Scientist: The target is the C-type lysozyme inhibitor domain-containing protein from Phormidesmis priestleyi: MFCLHLCHENTCSQGKAFVATFTQDKAKVTLLDTRQVLRMRQVRSGSGIQYVNAGYHLFSKGKEARIEINNKPAYENCVTP

Our first template, the design to beat, is a 64-residue minibinder: MLEEFFKNLSTPQQQILEQLVRRYGLRRLERIAPRIVREARRRGYSDPDGQFYFFSRTARRELN

This is the structural model for those sequences.
């Protein structure tokens, strides 16, 4: 019960984490280490699902997710509970 | 019925599907899903994730 909204947290390598919520076209992503909030738009992906905002790319497939910043890995091996 | 087309959805895809069901109703989505998935496959979406992408956008367009 207490975890309903916090179950959207993605725990990543290097002690990093982010929280994300998703709608049909959009994702709201909060990077927990910087407190930055990103409002991202869904784009077509042949593998999993992808959202973008400028140089930020969020990829999610299965139970895993990752974020790239300017085409470089930033949040890796992220999993949701 | 939708489970037959969209197995093993990722967390974002599950959230999107739940929102579609809430907005349009499960019956309406199930009624159109076979045709939309067939069309996705004809267009070259050979994988479930691509088929879900096409389905989610096409369903909104058709039922809006």
């Amino acid at each position: 019960m207490f975890c309903l909204h916090l179950c959207h947290e993605n725990t990543c390598s290097q002690g990093k984490a982010f929280v994300a919520t998703f709608t049909q076209d959009k994702a709201k992503v909060t990077l927990l280490d910087t407190r930055q909030v990103l409002r991202m738009r869904q784009v077509r992906s042949g593998s999993g699902i992808q959202y973008v905002n400028a140089g930020y790319h969020l990829f999610s497939k299965g139970k895993e997710a990752r974020i790239e910043i300017n085409n470089k890995p930033a949040y890796e091996n992220c999993v949701t509970p | 019925m939708l489970e037959e087309f969209f197995k093993n959805l990722s967390t974002p895809q599950q959230q999107i599907l739940e929102q579609l069901v809430r907005r349009y109703g499960l019956r309406r989505l199930e009624r159109i899903a076979p045709r939309i998935v067939r069309e996705a496959r004809r267009r070259g979406y050979s994988d479930p994730d691509g088929q879900f992408y096409f389905f989610s956008r096409t369903a909104r367009r058709e039922l809006n």

Where does it sit?

Colleague: Binder helix 1 lies against target strand residues His8, Phe22, Ile49 and Ser60. Helix 3 meets the target's Gln42 and loop residues Gln24, Asp25, Arg44 and Gly48. All structures and binding effects here come from computation, not measurement.

Scientist: Binder Phe6 has no steady contact, while Gln19 hydrogen-bonds to target Phe22's backbone and touches Thr23. Does Phe6Tyr+Gln19Ile bind better or worse?

Colleague: Worse, by prediction, with no reliable pose. Isoleucine cannot make that hydrogen bond, but neither change is tested alone.

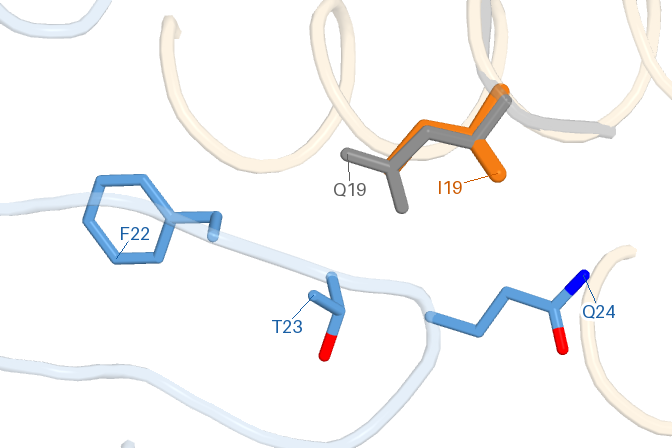
Gln19Ile, old side chain gray and new orange, with target Phe22, Thr23 and Gln24 in blue. Dashes in these pictures mark polar contacts in a single prediction; the text follows the consensus of the predictions, so the two can differ.

Scientist: Binder Gln13 grazes target Gly48 and Ile49; Ile16 rests on target Thr23 and Gln24. How does Gln13Thr+Ile16Phe affect complex formation?

Colleague: It is predicted to be disfavoured, and no clear pose emerges. Phenylalanine may be too bulky, or threonine may weaken the helix.

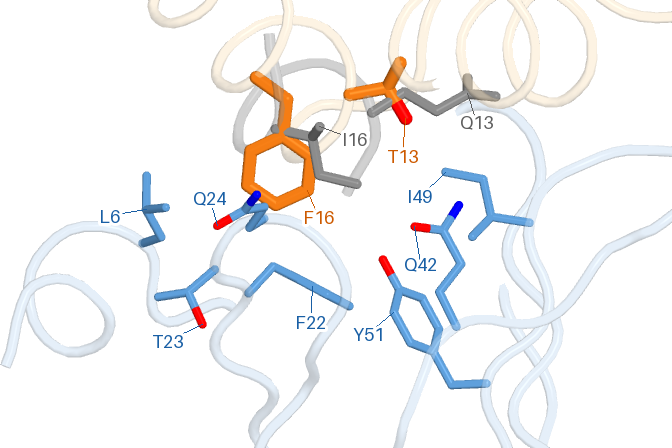
Ile16Phe and Gln13Thr near target Thr23, Gln24 and Ile49.

Scientist: Binder Asp49 hydrogen-bonds to target Gly48's backbone, and Ser56 brushes target Gln24. Your verdict on Asp49Arg+Ser56Asn?

Colleague: Unfavourable; predicted binding drops. The placement is uncertain, but long, positive arginine seems a poor substitute for a short hydrogen-bond acceptor.

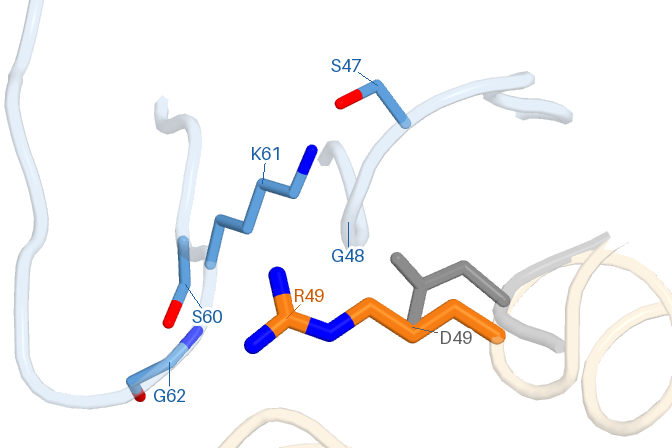
Asp49Arg, overlaid on the template's pose, near target Gly48 and Lys61.

Scientist: Binder Gln15 hydrogen-bonds to target His8 and Phe22's backbone; Tyr53 lies against target Gln42 and Arg44. Is Gln15Glu+Tyr53Trp a stronger or weaker candidate?

Colleague: Weaker in the predictions, without a dependable pose. Glutamate loses the amide's hydrogen-bond donor and tryptophan needs more room; either could matter.

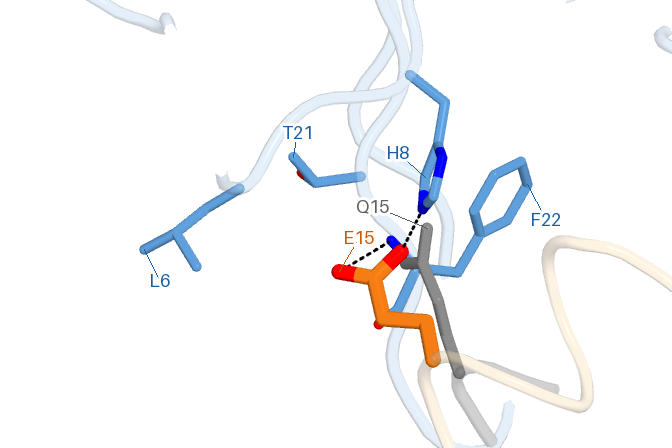
Gln15Glu beside target His8 and Phe22.

Scientist: How would binding shift with Gln13Leu+Asp49Ser, at the binder positions facing target Gly48 and Ile49?

Colleague: It is expected to weaken. The contacts are unresolved, though serine might not reach the backbone that aspartate holds.

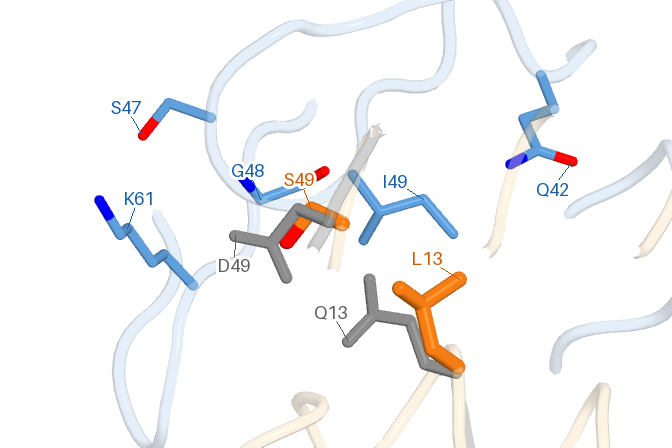
Asp49Ser and Gln13Leu, overlaid on the template's pose, near target Gly48 and Ile49.

Scientist: Binder Leu20 has no steady partner, while Arg60 touches target Gln24 and salt-bridges to Asp25. Would you expect Gln15Tyr+Leu20Tyr+Arg60His to bind more poorly, or not?

Colleague: No, predicted binding is comparable, so the template stays. Tyr15 meets target His5 and His8, hydrogen-bonding to the His5 backbone, while Tyr20 and His60 touch target Gln24. Binder Thr11 switches from target Thr80 to Gly62. These gains may offset the lost salt bridges to target Asp25.

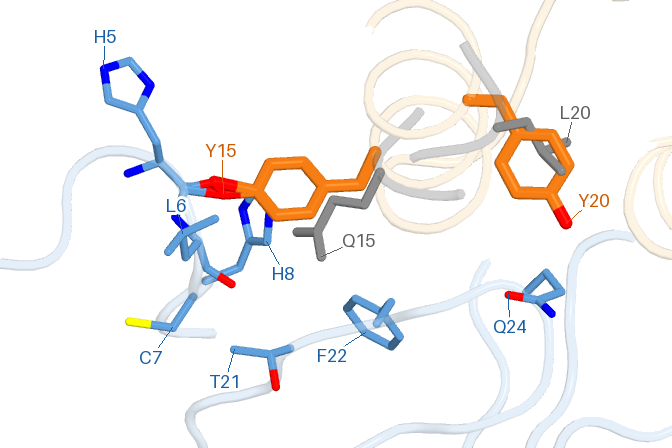
Gln15Tyr and Leu20Tyr with target His5, His8 and Gln24.

Scientist: Binder Pro12 nestles among target Phe22, Ile49 and Ser60. Does Pro12Tyr+Gln15Leu leave binding better or worse?

Colleague: Worse, as modelled, with no convincing pose. Tyrosine may not fit proline's compact site, and leucine gives up glutamine's hydrogen bonds.

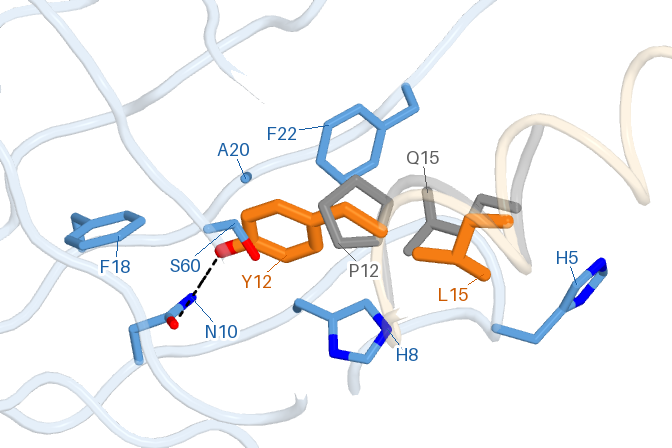
Pro12Tyr and Gln15Leu near target His8, Phe22 and Ser60.

Scientist: Pro12Arg+Glu30Arg changes that proline and a helix 2 residue with no steady contact. What happens to complex formation?

Colleague: It is predicted to be disfavoured. The arrangement is unclear, but burying a charge against target Phe22 and Ile49 could be costly.

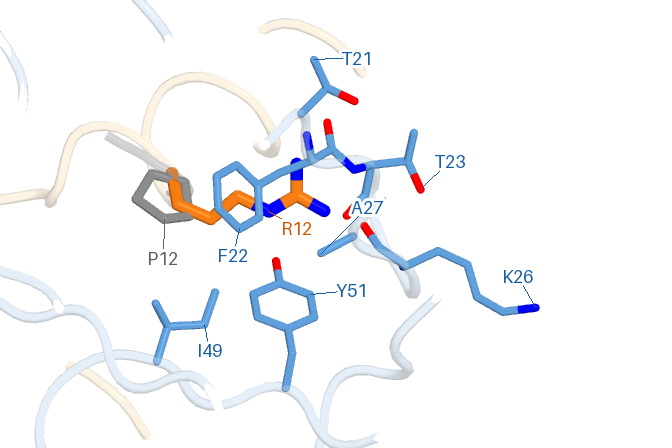
Pro12Arg, overlaid on the template's pose, near target Phe22, Ile49 and Tyr51.

Scientist: Binder Asp47 skims target Gly46, and Gln19 holds target Phe22's backbone. What verdict for Gln19Leu+Asp47Ser?

Colleague: Unfavourable; computed binding goes down. Without a trustworthy pose, the contacts cannot say why.

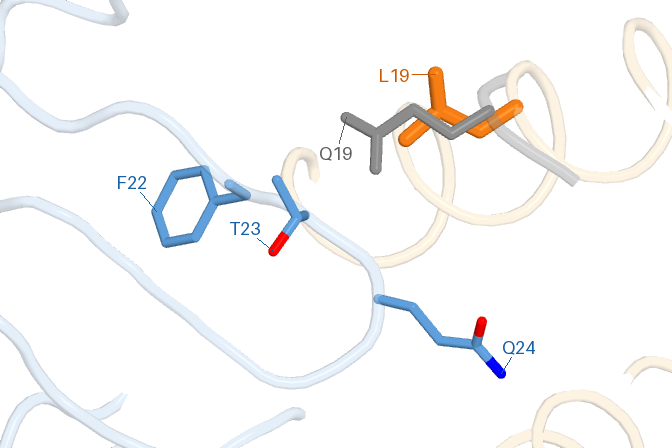
Gln19Leu beside target Phe22, Thr23 and Gln24.

Scientist: How would binding move with Gln15Met+Asp49Glu+Ser56Tyr, where the old residues meet target Phe22, Gly48 and Gln24 respectively?

Colleague: It is predicted to weaken, with no settled pose. Glutamate keeps the charge but may overshoot the backbone contact, though the other changes could also be responsible.

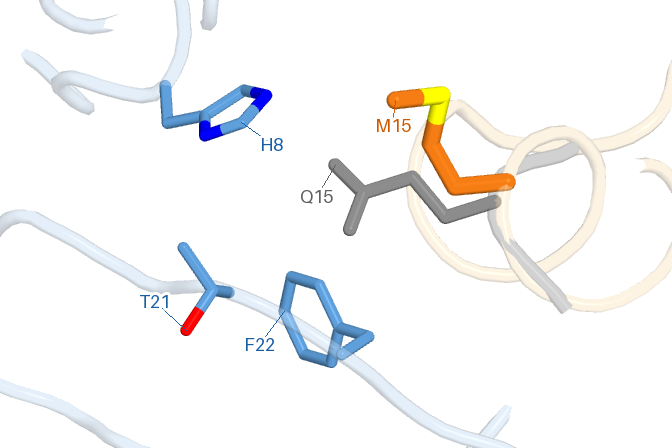
Gln15Met, overlaid on the template's pose, near target His8 and Phe22.

Scientist: Binder Ser10 touches target Gly62, Thr11 hydrogen-bonds to target Thr80, and Gln19 still holds target Phe22. Is Ser10Ala+Thr11Ile+Gln19Ile stronger or weaker?

Colleague: Stronger, the predictions suggest, and it becomes the template. Ala10 sits against target Ser60 and Lys61, Ile11 against target His8, and Ile19 against target Thr23. Binder Pro12 also reaches target Tyr51. Nonpolar packing may outweigh the lost hydrogen bonds and binder Arg57's lost salt bridge. Gln19Ile also appears in a losing variant, so its companions seem to matter.

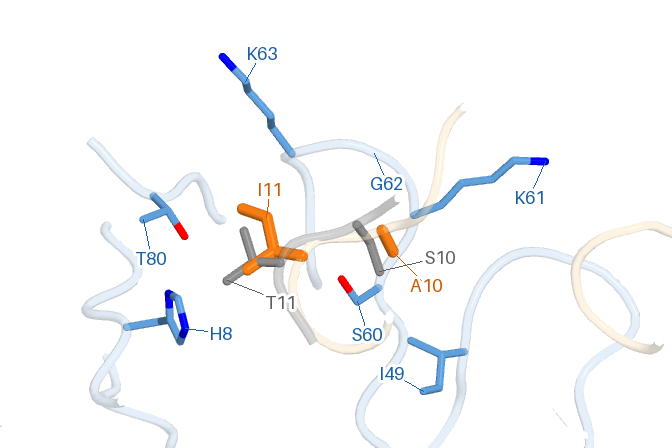
Ser10Ala and Thr11Ile with target His8, Ser60, Lys61 and Thr80.

Scientist: Binder Gln15 now simply leans on target Phe22, while Arg60 still meets target Gln24 and Asp25. Would you expect Gln15Thr+Arg60Glu to bind more poorly, or not?

Colleague: No, it is predicted to bind more strongly, and it becomes the template. Thr15 keeps the contact with target Phe22, and Glu60 hydrogen-bonds to target Gln24. The salt bridge to target Asp25 seems dispensable, but neither change can take sole credit.

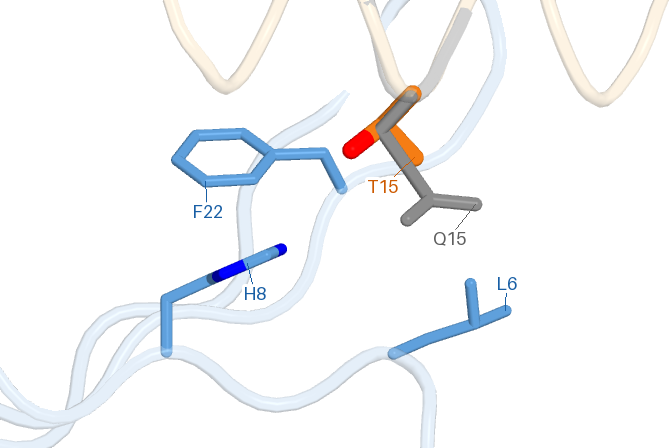
Gln15Thr near target Leu6, His8 and Phe22.

Scientist: Binder Asn8 grazes target Gly62, Glu18 has no steady contact, and Asp49 holds target Ser47 and Gly48. Is Asn8Glu+Glu18Asp+Asp49Glu better or worse?

Colleague: Far worse, by prediction, with no reliable pose. Lengthening residue 49 is again a suspect, though not isolated.

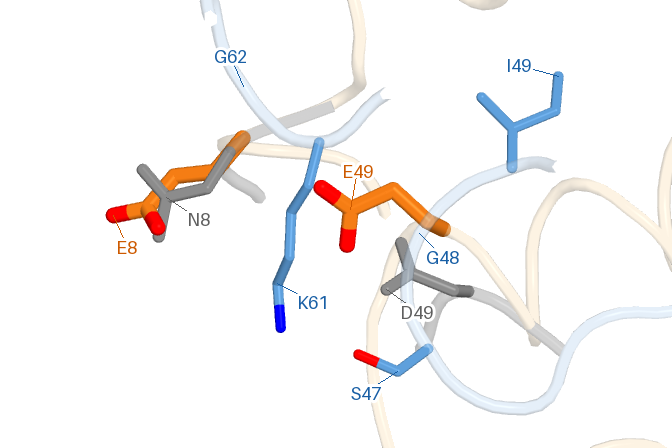
Asp49Glu and Asn8Glu near target Gly48, Lys61 and Gly62.

Scientist: Binder Gly50 only just reaches target Ser45. What does Asn8Glu+Glu18Asp+Gly50Gln do to complex formation?

Colleague: It is predicted to be strongly disfavoured, with no clear pose to explain it. Binder Asp49 is intact, so something else must be harmful here.

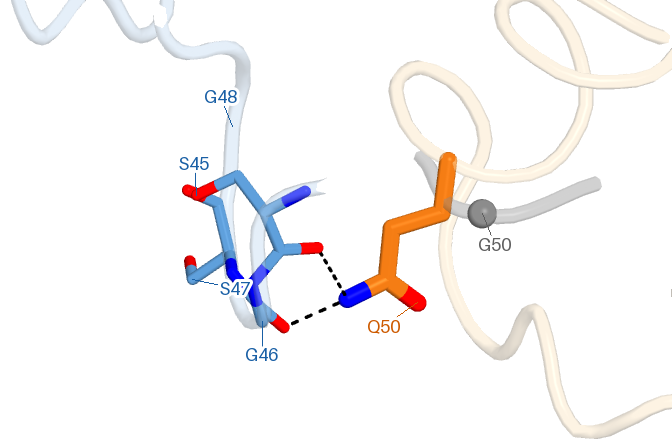
Gly50Gln beside the target loop from Ser45 to Gly48.

Scientist: And your verdict on Glu18Asp+Asp49Glu+Gly50Gln, which alters both binder neighbours on that target loop?

Colleague: Very unfavourable; modelled binding falls sharply and the placement is uncertain. These overlapping variants share Glu18Asp, but that alone does not make it the cause.

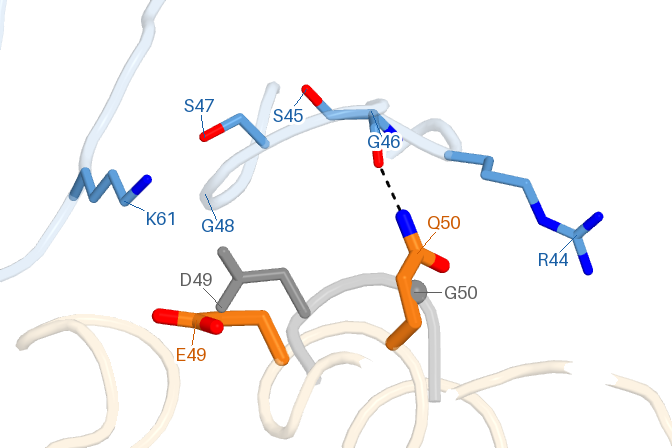
Asp49Glu and Gly50Gln near target Gly46, Gly48 and Lys61.

Scientist: With binder Gly50 near target Ser45, and Tyr53 against target Gln42 and Arg44, how would Gly50Gln+Tyr53Leu shift binding?

Colleague: It is expected to weaken greatly. Gln50 touches target Gly46, but Leu53 keeps only target Arg44. That arginine loses binder Tyr45 and has binder Arg57 close by, so lost aromatic packing and charge repulsion may both contribute.

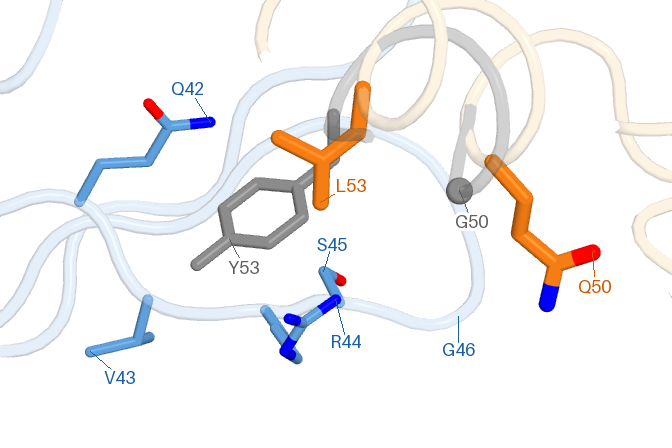
Tyr53Leu and Gly50Gln with target Gln42, Arg44 and Gly46.

Scientist: Binder Arg23 hydrogen-bonds to target Gln24, as Asp49 does to target Gly48. Is Arg23Gln+Asp49Asn a stronger or weaker candidate?

Colleague: Much weaker, as computed. Gln23 has no steady contact, Asn49 touches target Gly48 without the hydrogen bond, and binder Ile19 leaves target Thr23. New contacts from binder Ile11 and Thr15 apparently cannot compensate.

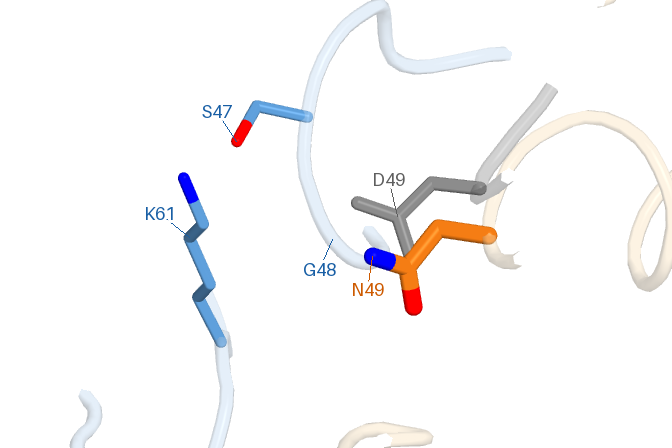
Asp49Asn near target Ser47, Gly48 and Lys61.

Scientist: Binder Ile11 lies against target His8 and Thr80, and Asp47 skims target Gly46. Would you expect Ile11Lys+Asp47Glu to bind more poorly, or not?

Colleague: Yes, predicted binding is poorer. Lys11 makes a backbone hydrogen bond with target Gly62 and touches Lys63; Glu47 hydrogen-bonds to target Ser47 and salt-bridges to Lys61. However, isoleucine's packing is gone, binder Pro12 leaves target Tyr51, and Thr15 leaves target Phe22. The added polar contacts seem worth less than that packing.

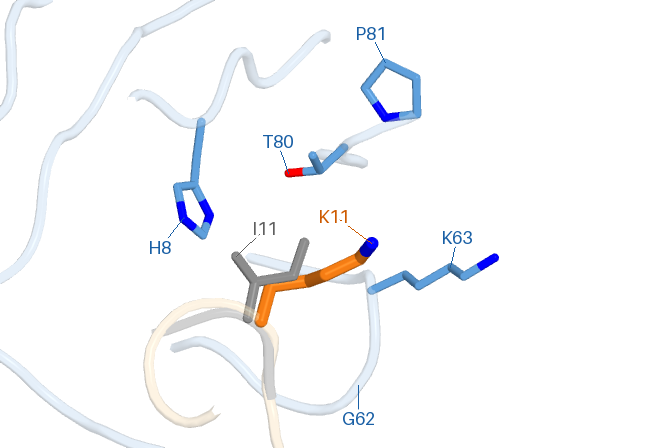
Ile11Lys with target His8, Gly62, Lys63 and Thr80.

Scientist: Binder Glu18 still lacks a steady partner, and Gly50 grazes target Ser45. Does Glu18Asp+Gly50Gln bind better or worse?

Colleague: Better, by prediction, and it becomes the template. Asp18 makes no steady contact, while Gln50 lies on target Gly46 and hydrogen-bonds to its backbone, a plausible but unisolated source of the gain. Binder Asp47 gains target Ser47, and Tyr45 loses target Arg44.

Adding either Asn8Glu or Asp49Glu to this pair gives the earlier, far worse variants, so each appears harmful in this setting.

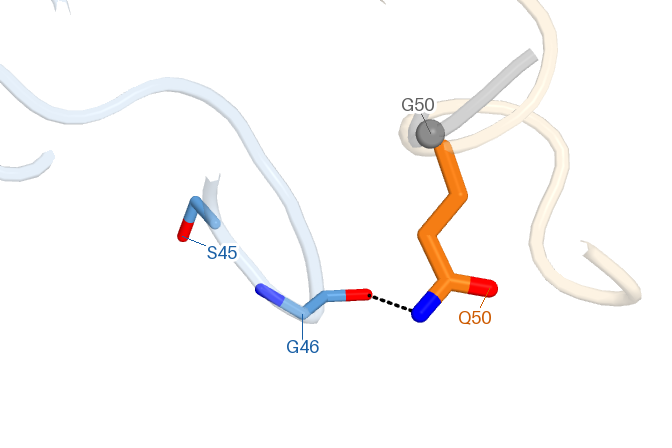
Gly50Gln beside target Ser45 and Gly46.

Scientist: Which design is best overall?

Colleague: That one, predicted to bind far better than the start. It carries Ser10Ala+Thr11Ile+Gln15Thr+Glu18Asp+Gln19Ile+Gly50Gln+Arg60Glu: MLEEFFKNLAIPQQTILDILVRRYGLRRLERIAPRIVREARRRGYSDPDQQFYFFSRTAERELN

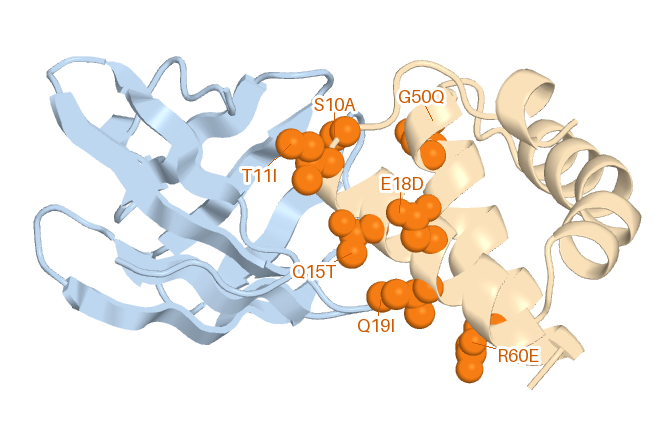
The final complex, target pale blue and binder pale orange, with side chains that differ from the start as orange spheres.

Scientist: So what does this target want from a binder?

Colleague: The predictions favour compact, largely nonpolar packing in and just before helix 1. Binder Pro12 sits among target Phe22, Ile49, Tyr51 and Ser60, supported by small Ala10 and branched Ile11, Thr15, Ile16 and Ile19. Toward the target's loops they favour well-placed hydrogen bonds: binder Arg23 and Glu60 to target Gln24, Gln50 to target Gly46, and Asp49 to target Gly48. That aspartate also pairs with target Lys61 in the final model, while aromatic binder Tyr53 covers target Gln42 and Arg44.

They argue most clearly against glutamate at binder positions 8 and 49, and every variant replacing Asp49 fares worse. Less certainly, since the changes come in groups, they disfavour large residues at binder position 12, lysine at 11, and giving up Arg23 or Tyr53.